User: The target is Stage V sporulation protein S from Moorella.

Target sequence: MDVLKVSASTDPSKLSGAISAVVRGSGEVAVTAMGAQAVFNAVRGIAIARGRALVEGSDFDVKFMFRPLRLDGGDRERSAIKFVVKKVDAAAE

Starting binder sequence: MKKLKEYLEEMEEYFDLIEELLKAAGYDPDKGSFSGPPDEKAVRKVVRKLEKRFEKLEKSGHFTKSELNLFKIARLQVLYEVYQ

Structure prediction before any mutation:
């Protein structure tokens, strides 16, 4: 499964394009982010990509999980979030 | 299409509030990090706005339950980073 790493500087619109492209090709993508701005960018990118999928007649199933990660130079353990996005048929009316 | 426009507009309004929350919490976009103490009063005010907007998102019918959970995570990560 392809993995897209998201940072605080990631453009959500460009991320949404990458999500759409990978999902078209393989049907799924993982998106990883750590920190509030990066997580926000990831959520935005996923939501924008879902809008495109709906126009094309599909939808997303999205699951998430927390991944603990220790940052260099800090004592605090931080959690990364991994979003798993899968293409599904748009079934609901 | 009409549904897509409404979907994008409603989520954008919620995302604008997340941007306000980041600023109130002390996020500095130039540094890419939190650089000062949170403005507690501003944080609480924006959180109340976010809660009200989230109720509108829930009632709109444009968002799945799993997507609404992602929107919650975006808000909670700001608070987690500041008050941990």
């Amino acid at each position: 499964m392809d993995v897209l790493k998201v940072s605080a500087s990631t453009d959500p619109s460009k991320l949404s394009g990458a999500i759409s492209a990978v999902v078209r090709g393989s049907g799924e993508v993982a998106v990883t982010a750590m920190g509030a701005q990066a997580v926000f960018n990831a959520v935005r990118g996923i939501a924008i990509a879902r809008g495109r999928a709906l126009v094309e007649g599909s939808d997303f199933d999205v699951k998430f999980m927390f991944r603990p990660l220790r940052l260099d130079g800090g004592d605090r353990e931080r959690s990364a979030i991994k979003f798993v996005v899968k293409k599904v048929d748009a079934a609901a009316e | 299409m009409k549904k897509l426009k409404e979907y994008l507009e409603e989520m954008e309004e919620y995302f604008d509030l997340i941007e306000e929350l980041l600023k109130a919490a002390g996020y500095d976009p130039d540094k890419g990090s939190f650089s000062g103490p949170p403005d507690e009063k501003a944080v609480r005010k924006v959180v109340r706005k976010l809660e009200k907007r989230f109720e509108k998102l829930e009632k709109s019918g444009h968002f799945t339950k799993s997507e609404l959970n992602l929107f919650k995570i975006a808000r909670l990560q700001v608070l987690y980073e500041v008050y941990q």

Advisor: All structures and effects on binding here are computed estimates, and none has been tested by experiment.

User: What happens with the binder's glutamate 19 to aspartate and glutamine 77 to leucine? Glu19 touches the target's Phe40 and forms a salt bridge with Arg44, while Gln77 lies against Ala36, Val39 and Ile81.

Advisor: The variant ranks far lower than the starting design, which remains the reference. No reliable bound structure emerges. The shorter aspartate may fall short of Arg44, and leucine branches closer to the backbone than glutamine, but either could be responsible.

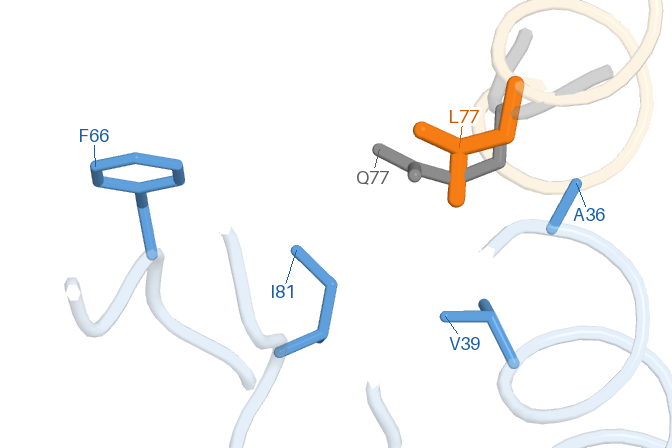
Glutamine 77 to leucine beside the target's Ala36, Val39, Phe66 and Ile81, with the old side chain gray, the new one orange and target residues blue. Each close-up shows one of several predicted models, with close polar atoms joined by dashes; the discussion ignores those that don't recur across predictions.

User: How about phenylalanine 15 to tyrosine, tyrosine 27 to arginine and alanine 74 to serine? Phe15 meets the target's Phe40, Val43, Arg44 and Ala47; Tyr27 touches Gln37; Ala74 touches Phe40 and Val43.

Advisor: Predicted binding is much weaker, and the binder's placement is uncertain. Two substitutions bring hydroxyls to a largely nonpolar surface, where they may lose water without finding a partner.

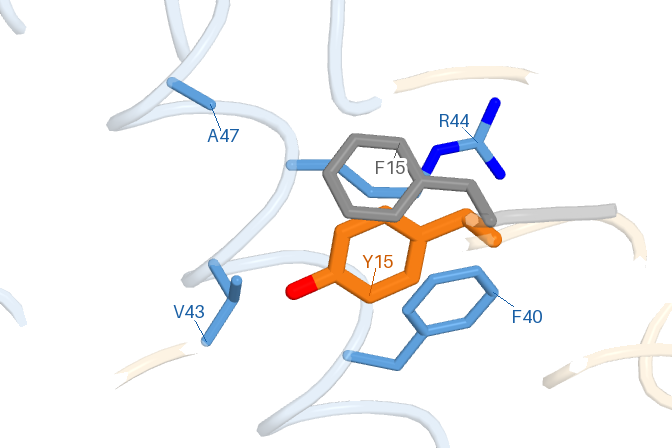
Phenylalanine 15 to tyrosine, overlaid on the reference pose, near the target's Phe40, Val43, Arg44 and Ala47.

User: Suppose glutamine 77 to leucine comes with glutamate 19 to threonine and glutamate 67 to alanine. The glutamates pair with the target's Arg44 and Arg50, respectively.

Advisor: This comes out far behind in the prediction. Thr19 only grazes the target, and Ala67 touches Arg50 without a charge to offer, so both salt bridges disappear. Leu77 trades the target's Ala36 for Phe66. Both variants with Leu77 also give up Glu19, so their effects cannot be separated.

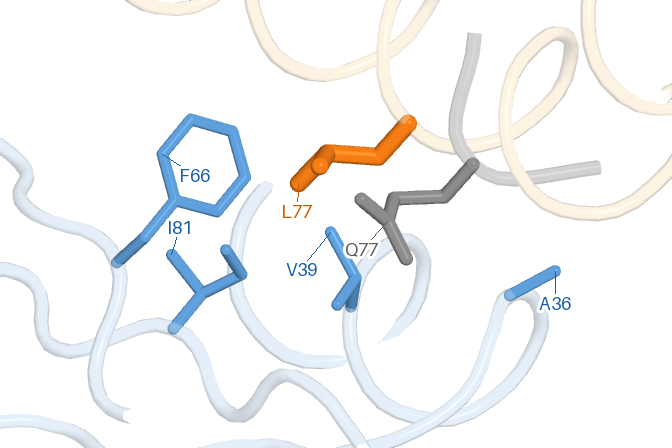
Glutamine 77 to leucine among the target's Ala36, Val39, Phe66 and Ile81.

User: And leucine 4 to isoleucine, tyrosine 27 to leucine and glutamate 81 to histidine? Leu4 rests on the target's Gly51 and Val55, and Tyr27 on Gln37. Glu81 hydrogen-bonds to the Ala36 backbone and pairs with Arg78.

Advisor: Together they are predicted to weaken binding greatly. Losing Glu81's charge or Tyr27's ring could matter, but without a dependable model of the complex the cause stays open.

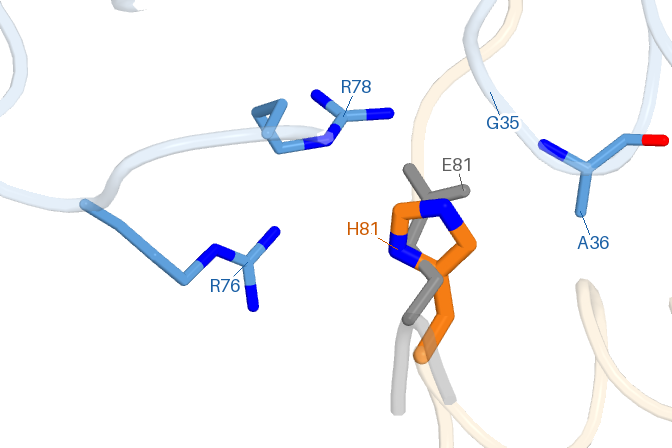
Glutamate 81 to histidine, overlaid on the reference pose, near the target's Gly35, Ala36, Arg76 and Arg78.

User: What about isoleucine 18 to methionine and leucine 22 to phenylalanine? Both old side chains contact the target's Phe40.

Advisor: This variant ranks higher and becomes the reference. Met18 stays against Phe40, while Phe22 spans the target's Ala36, Gln37 and Phe40. The broad ring plausibly covers this end of the target helix better, though Met18 may contribute.

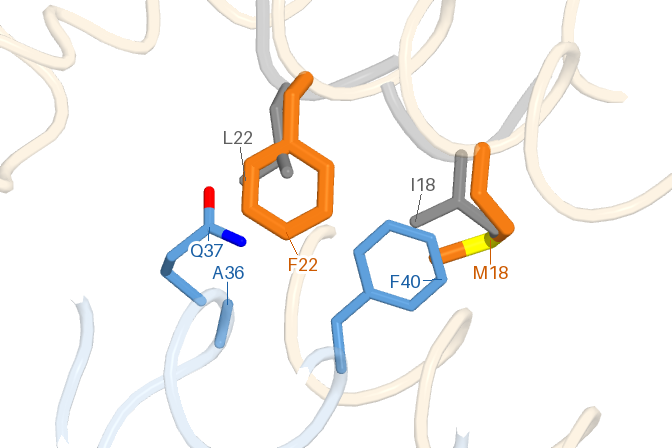
Leucine 22 to phenylalanine and isoleucine 18 to methionine beside the target's Ala36, Gln37 and Phe40.

User: In the binder's loops, Tyr27 leans on the target's Gln37 and Phe63 brushes Arg50. What do tyrosine 27 to histidine and phenylalanine 63 to histidine do?

Advisor: Predicted binding is weaker. His27 hardly reaches Gln37, and His63 is as marginal as its predecessor. The smaller ring at 27 may cover too little, or the binder may miss Phe63 in its own core.

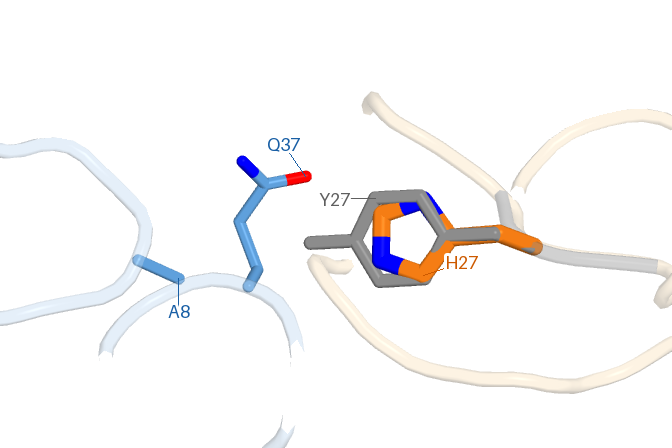
Tyrosine 27 to histidine near the target's Ala8 and Gln37.

User: How do methionine 11 to phenylalanine and valine 78 to glutamate fare? Met11 sits on the target's Ala47, and Val78 skims Ala36.

Advisor: They rank far lower, with no trustworthy binding geometry. A rigid ring may not fit where methionine can bend, or the new charge may be unwelcome near Ala36.

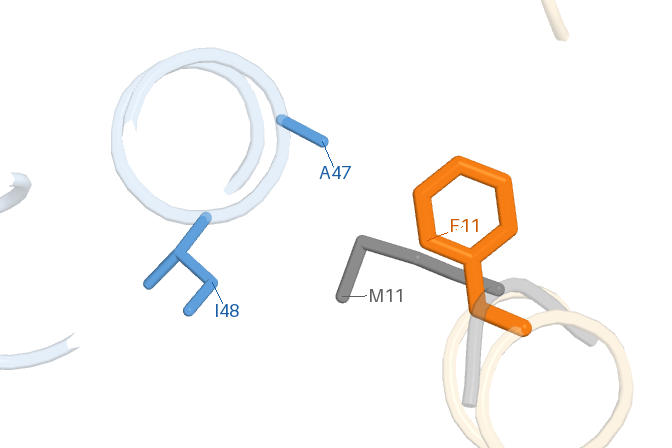
Methionine 11 to phenylalanine, overlaid on the reference pose, by the target's Ala47 and Ile48.

User: What of alanine 74 to proline and glutamate 81 to aspartate? Ala74 touches the target's Phe40, and Glu81 bonds to the Ala36 backbone.

Advisor: The pair comes out behind in the prediction. Pro74 touches Phe40 and Val43, and Asp81 keeps the hydrogen bond, so these contacts do not explain the drop. Proline may strain the binder's third helix, which would fit Gln77 slipping off the target's Ile81.

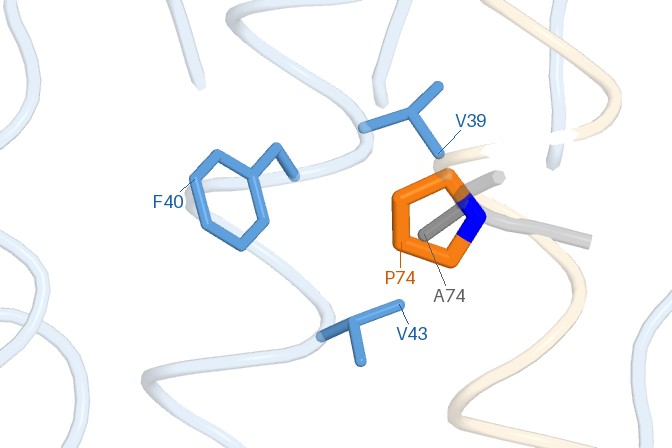
Alanine 74 to proline beside the target's Val39, Phe40 and Val43.

User: Consider tyrosine 7 to valine with glutamate 67 to serine. Tyr7 hydrogen-bonds to the target's Ala47 backbone and lies along Arg50 and Gly51; Glu67 pairs with Arg50.

Advisor: These are predicted to weaken binding. Val7 loses the hydrogen bond and scarcely meets Arg50, while Ser67 touches Arg50 without a salt bridge. The binder's Phe71 also leaves the target's Val43 and Ala47. Valine is probably too short to replace tyrosine, though serine may share the blame.

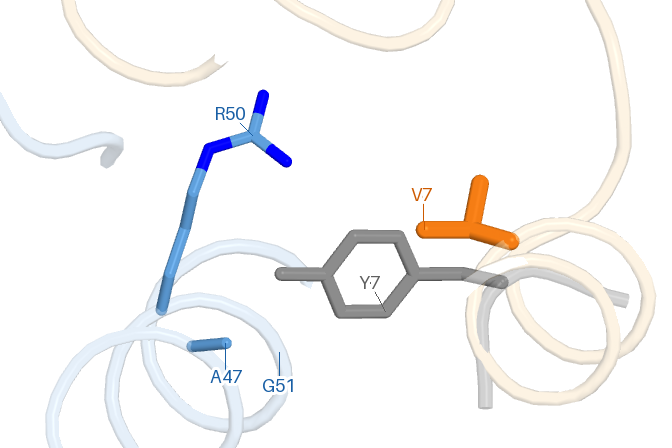
Tyrosine 7 to valine near the target's Ala47, Arg50 and Gly51.

User: And lysine 3 to arginine with glutamine 77 to methionine? Lys3 has no lasting target contact; Gln77 meets the target's Ala36, Val39 and Ile81.

Advisor: The ranking is essentially unchanged, so the reference stays. Arg3 remains uninvolved, and Met77 keeps glutamine's contacts while adding the target's Gly35. A long, flexible side chain seems to fit here with or without an amide.

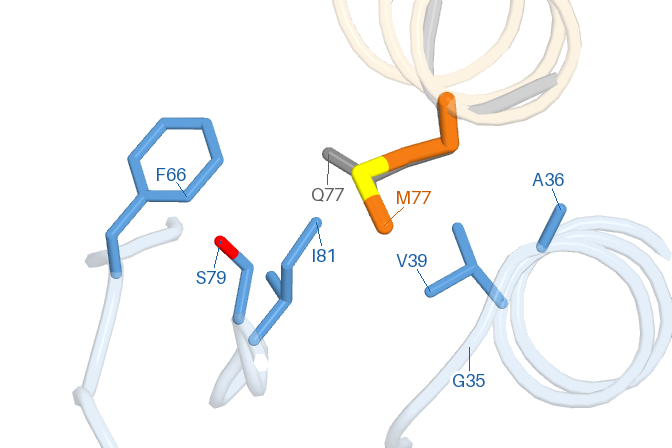
Glutamine 77 to methionine among the target's Gly35, Ala36, Val39, Phe66, Ser79 and Ile81.

User: What happens with glutamate 67 to isoleucine and isoleucine 73 to leucine? Glu67 has its salt bridge to the target's Arg50, and Ile73 touches Phe64.

Advisor: Predicted binding is stronger, and this becomes the reference. Ile67 rests against Arg50, so that salt bridge is dispensable here. Leu73 reaches the target's Phe64, Ile81 and Phe83, and the binder's Ser66 gains a hydrogen bond to the backbone of the target's Val62. Leucine likely fits these nonpolar strands better, although neither substitution is tested alone.

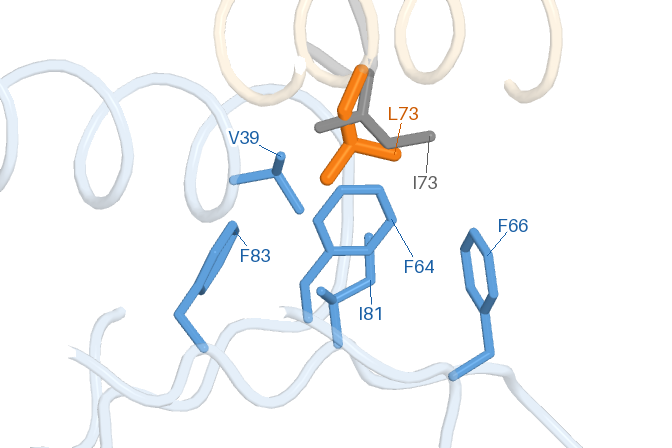
Isoleucine 73 to leucine among the target's Val39, Phe64, Phe66, Ile81 and Phe83.

User: How about methionine 11 to aspartate, aspartate 30 to lysine and asparagine 69 to aspartate? Met11 covers the target's Ala47 and Ile48, Asp30 makes no regular contact, and Asn69 grazes Phe64.

Advisor: The variant ranks lower. Asp11 has only a faint contact with Ala47, and the binder's Tyr7 loses its hydrogen bond, while positions 30 and 69 stay peripheral. A short, charged side chain on this nonpolar patch is the likeliest cause.

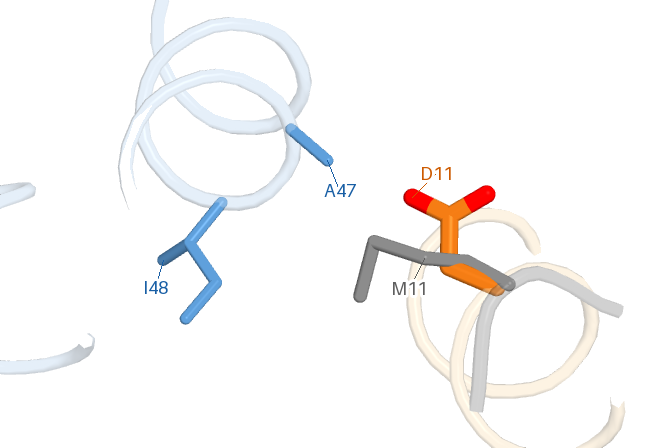
Methionine 11 to aspartate beside the target's Ala47 and Ile48.

User: What about methionine 18 to leucine and asparagine 69 to serine? Met18 touches the target's Phe40, and Asn69 lightly meets Phe64.

Advisor: They come out level in the prediction and are not carried forward. Both new residues repeat the old contacts, suggesting that Phe40 accepts either nonpolar side chain at 18.

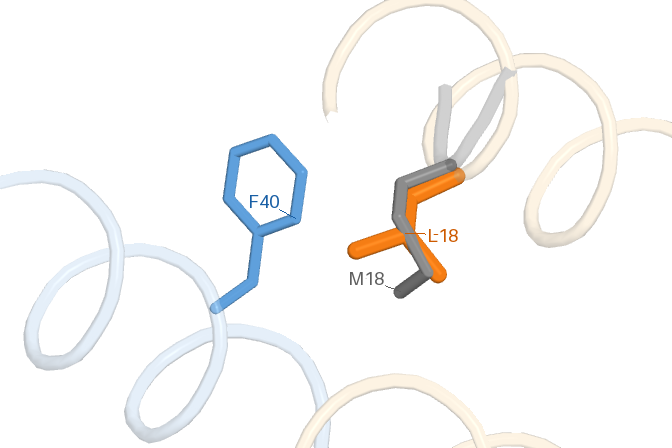
Methionine 18 to leucine against the target's Phe40.

User: Take leucine 4 to phenylalanine, phenylalanine 22 to leucine and glutamate 81 to lysine. Leu4 touches the target's Gly51 and Val55; Phe22 spans Ala36, Gln37 and Phe40; Glu81 bonds to the Ala36 backbone.

Advisor: Predicted binding is about the same, and the reference holds. Phe4 keeps leucine's contacts, Leu22 gives up Ala36, and Lys81 drifts from the target. Neither the ring at 22 nor Glu81's hydrogen bond appears essential, though Phe4 could be offsetting losses.

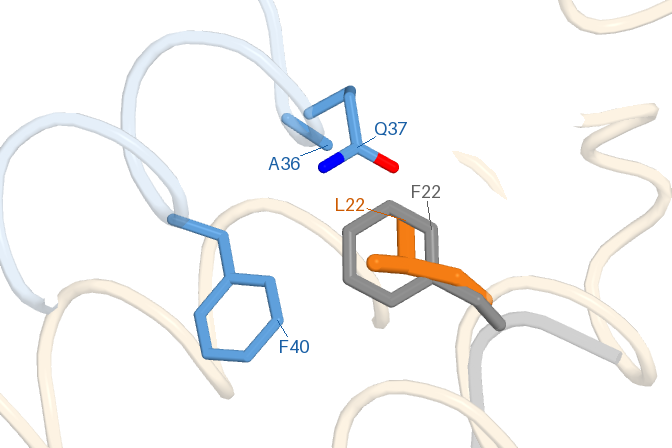
Phenylalanine 22 to leucine near the target's Ala36, Gln37 and Phe40.

User: And phenylalanine 22 to histidine with leucine 73 to tryptophan? Phe22 covers the target's Ala36, Gln37 and Phe40, while Leu73 meets Phe64, Ile81 and Phe83.

Advisor: This falls far behind in the prediction. His22 loses Ala36, and Trp73 lies on the target's Phe64 and Phe66, abandoning Ile81 and Phe83. Tryptophan is probably too bulky for leucine's place, and histidine's polarity may add to the cost.

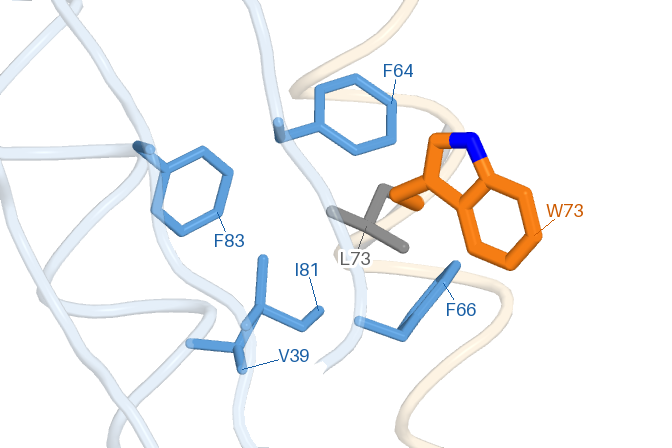
Leucine 73 to tryptophan among the target's Val39, Phe64, Phe66, Ile81 and Phe83.

User: What do tyrosine 7 to phenylalanine, phenylalanine 22 to leucine and glutamate 81 to glutamine do? Tyr7 bonds to the target's Ala47 backbone and touches Arg50; Phe22 and Glu81 meet the region around Ala36.

Advisor: Predicted binding is much weaker. Phe7 still touches Arg50 but lacks the hydroxyl for the hydrogen bond. Leu22 retains only Phe40, and Gln81 disengages. Since an earlier variant tolerates Leu22 and the loss of Glu81, suspicion falls mainly on the missing hydroxyl.

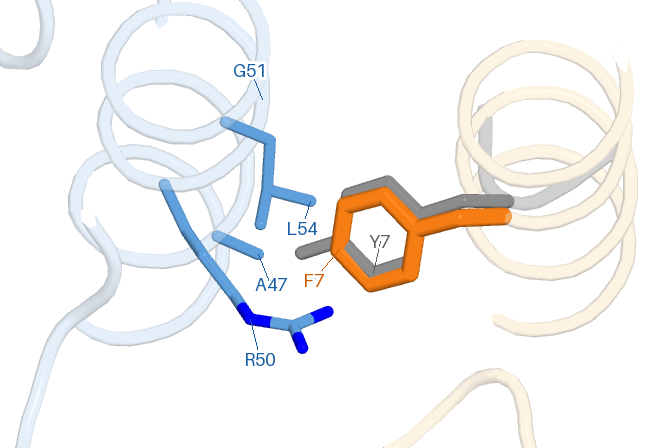
Tyrosine 7 to phenylalanine near the target's Ala47, Arg50, Gly51 and Leu54.

User: How do methionine 11 to valine and histidine 62 to aspartate compare? Met11 contacts the target's Ala47 and Ile48, and His62 makes a backbone hydrogen bond to Arg50.

Advisor: They rank about level with the reference, which stays. Val11 keeps only Ala47, and Asp62 preserves the bond, which presumably depends little on the side chain. A smaller residue seems acceptable at 11 if it is nonpolar.

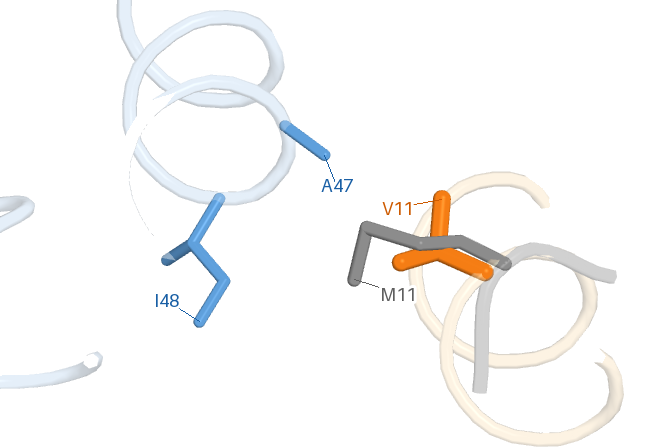
Methionine 11 to valine beside the target's Ala47 and Ile48.

User: What about leucine 4 to isoleucine, leucine 76 to tyrosine and glutamine 77 to methionine? Leu4 touches the target's Gly51 and Val55, Leu76 has no consistent partner, and Gln77 meets Ala36, Val39 and Ile81.

Advisor: These are predicted to strengthen binding, and the variant becomes the reference. Ile4 shifts to the target's Leu54 and Val55, Tyr76 reaches Phe66, and Met77 keeps glutamine's contacts. Met77 makes little difference in an earlier variant, so the new aromatic contact is an appealing explanation, though Ile4 may also help.

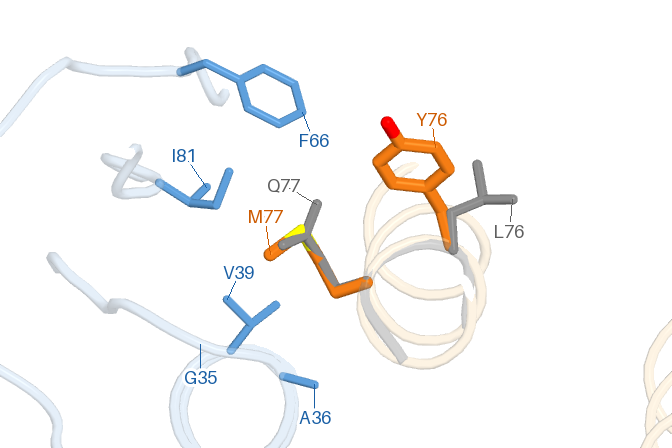
Glutamine 77 to methionine and leucine 76 to tyrosine near the target's Gly35, Ala36, Val39, Phe66 and Ile81.

User: And phenylalanine 15 to tyrosine with valine 82 to alanine? Phe15 lies against the target's Phe40, Arg44 and Ala47; Val82 has no stable target contact.

Advisor: The variant ranks lower. Tyr15 keeps Phe40 and Arg44 but loses Ala47, as does the binder's Phe71, and Ala82 stays uninvolved. Both variants with Tyr15 fall behind, suggesting that its hydroxyl fits poorly, though neither isolates it.

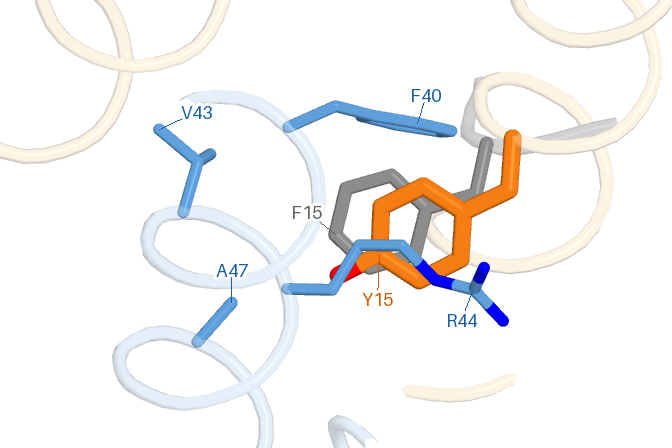
Phenylalanine 15 to tyrosine near the target's Phe40, Val43, Arg44 and Ala47.

User: Which design is best overall, and what does this target want?

Advisor: The best is the current reference, carrying Ile4, Met18, Phe22, Ile67, Leu73, Tyr76 and Met77. It ranks far higher than the start, with a confidently predicted interface.

Its sequence: MKKIKEYLEEMEEYFDLMEELFKAAGYDPDKGSFSGPPDEKAVRKVVRKLEKRFEKLEKSGHFTKSILNLFKLARYMVLYEVYQ

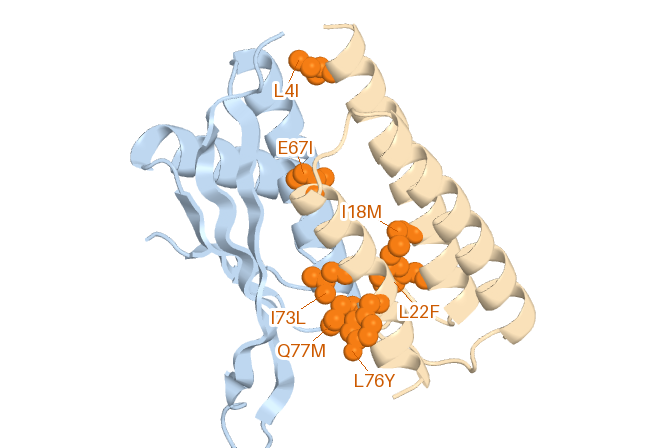
The final complex, with the target pale blue, the binder pale orange and side chains that differ from the start as orange spheres.

The predictions favor a mostly nonpolar face covering the target's helix from Ala36 to Val55 and its neighboring strands. On the binder's first helix, they favor tyrosine at 7 for its bond to the target's Ala47 backbone, methionine or valine at 11, phenylalanine at 15, and nonpolar residues at 4, 18 and 22. Glu19, paired with the target's Arg44, and Tyr27, against Gln37, appear worth keeping.

On the binder's third helix, Leu70 and Phe71, never varied, sit centrally against the target's Val43. The predictions favor isoleucine at 67 together with leucine at 73, tyrosine at 76 toward the target's Phe66, and a long, flexible residue at 77.

With the caution that substitutions always come in groups, the predictions argue against losing the hydroxyl at 7 or adding one at 15, a charge at 11, bulky rings at 11 or 73, and proline at 74.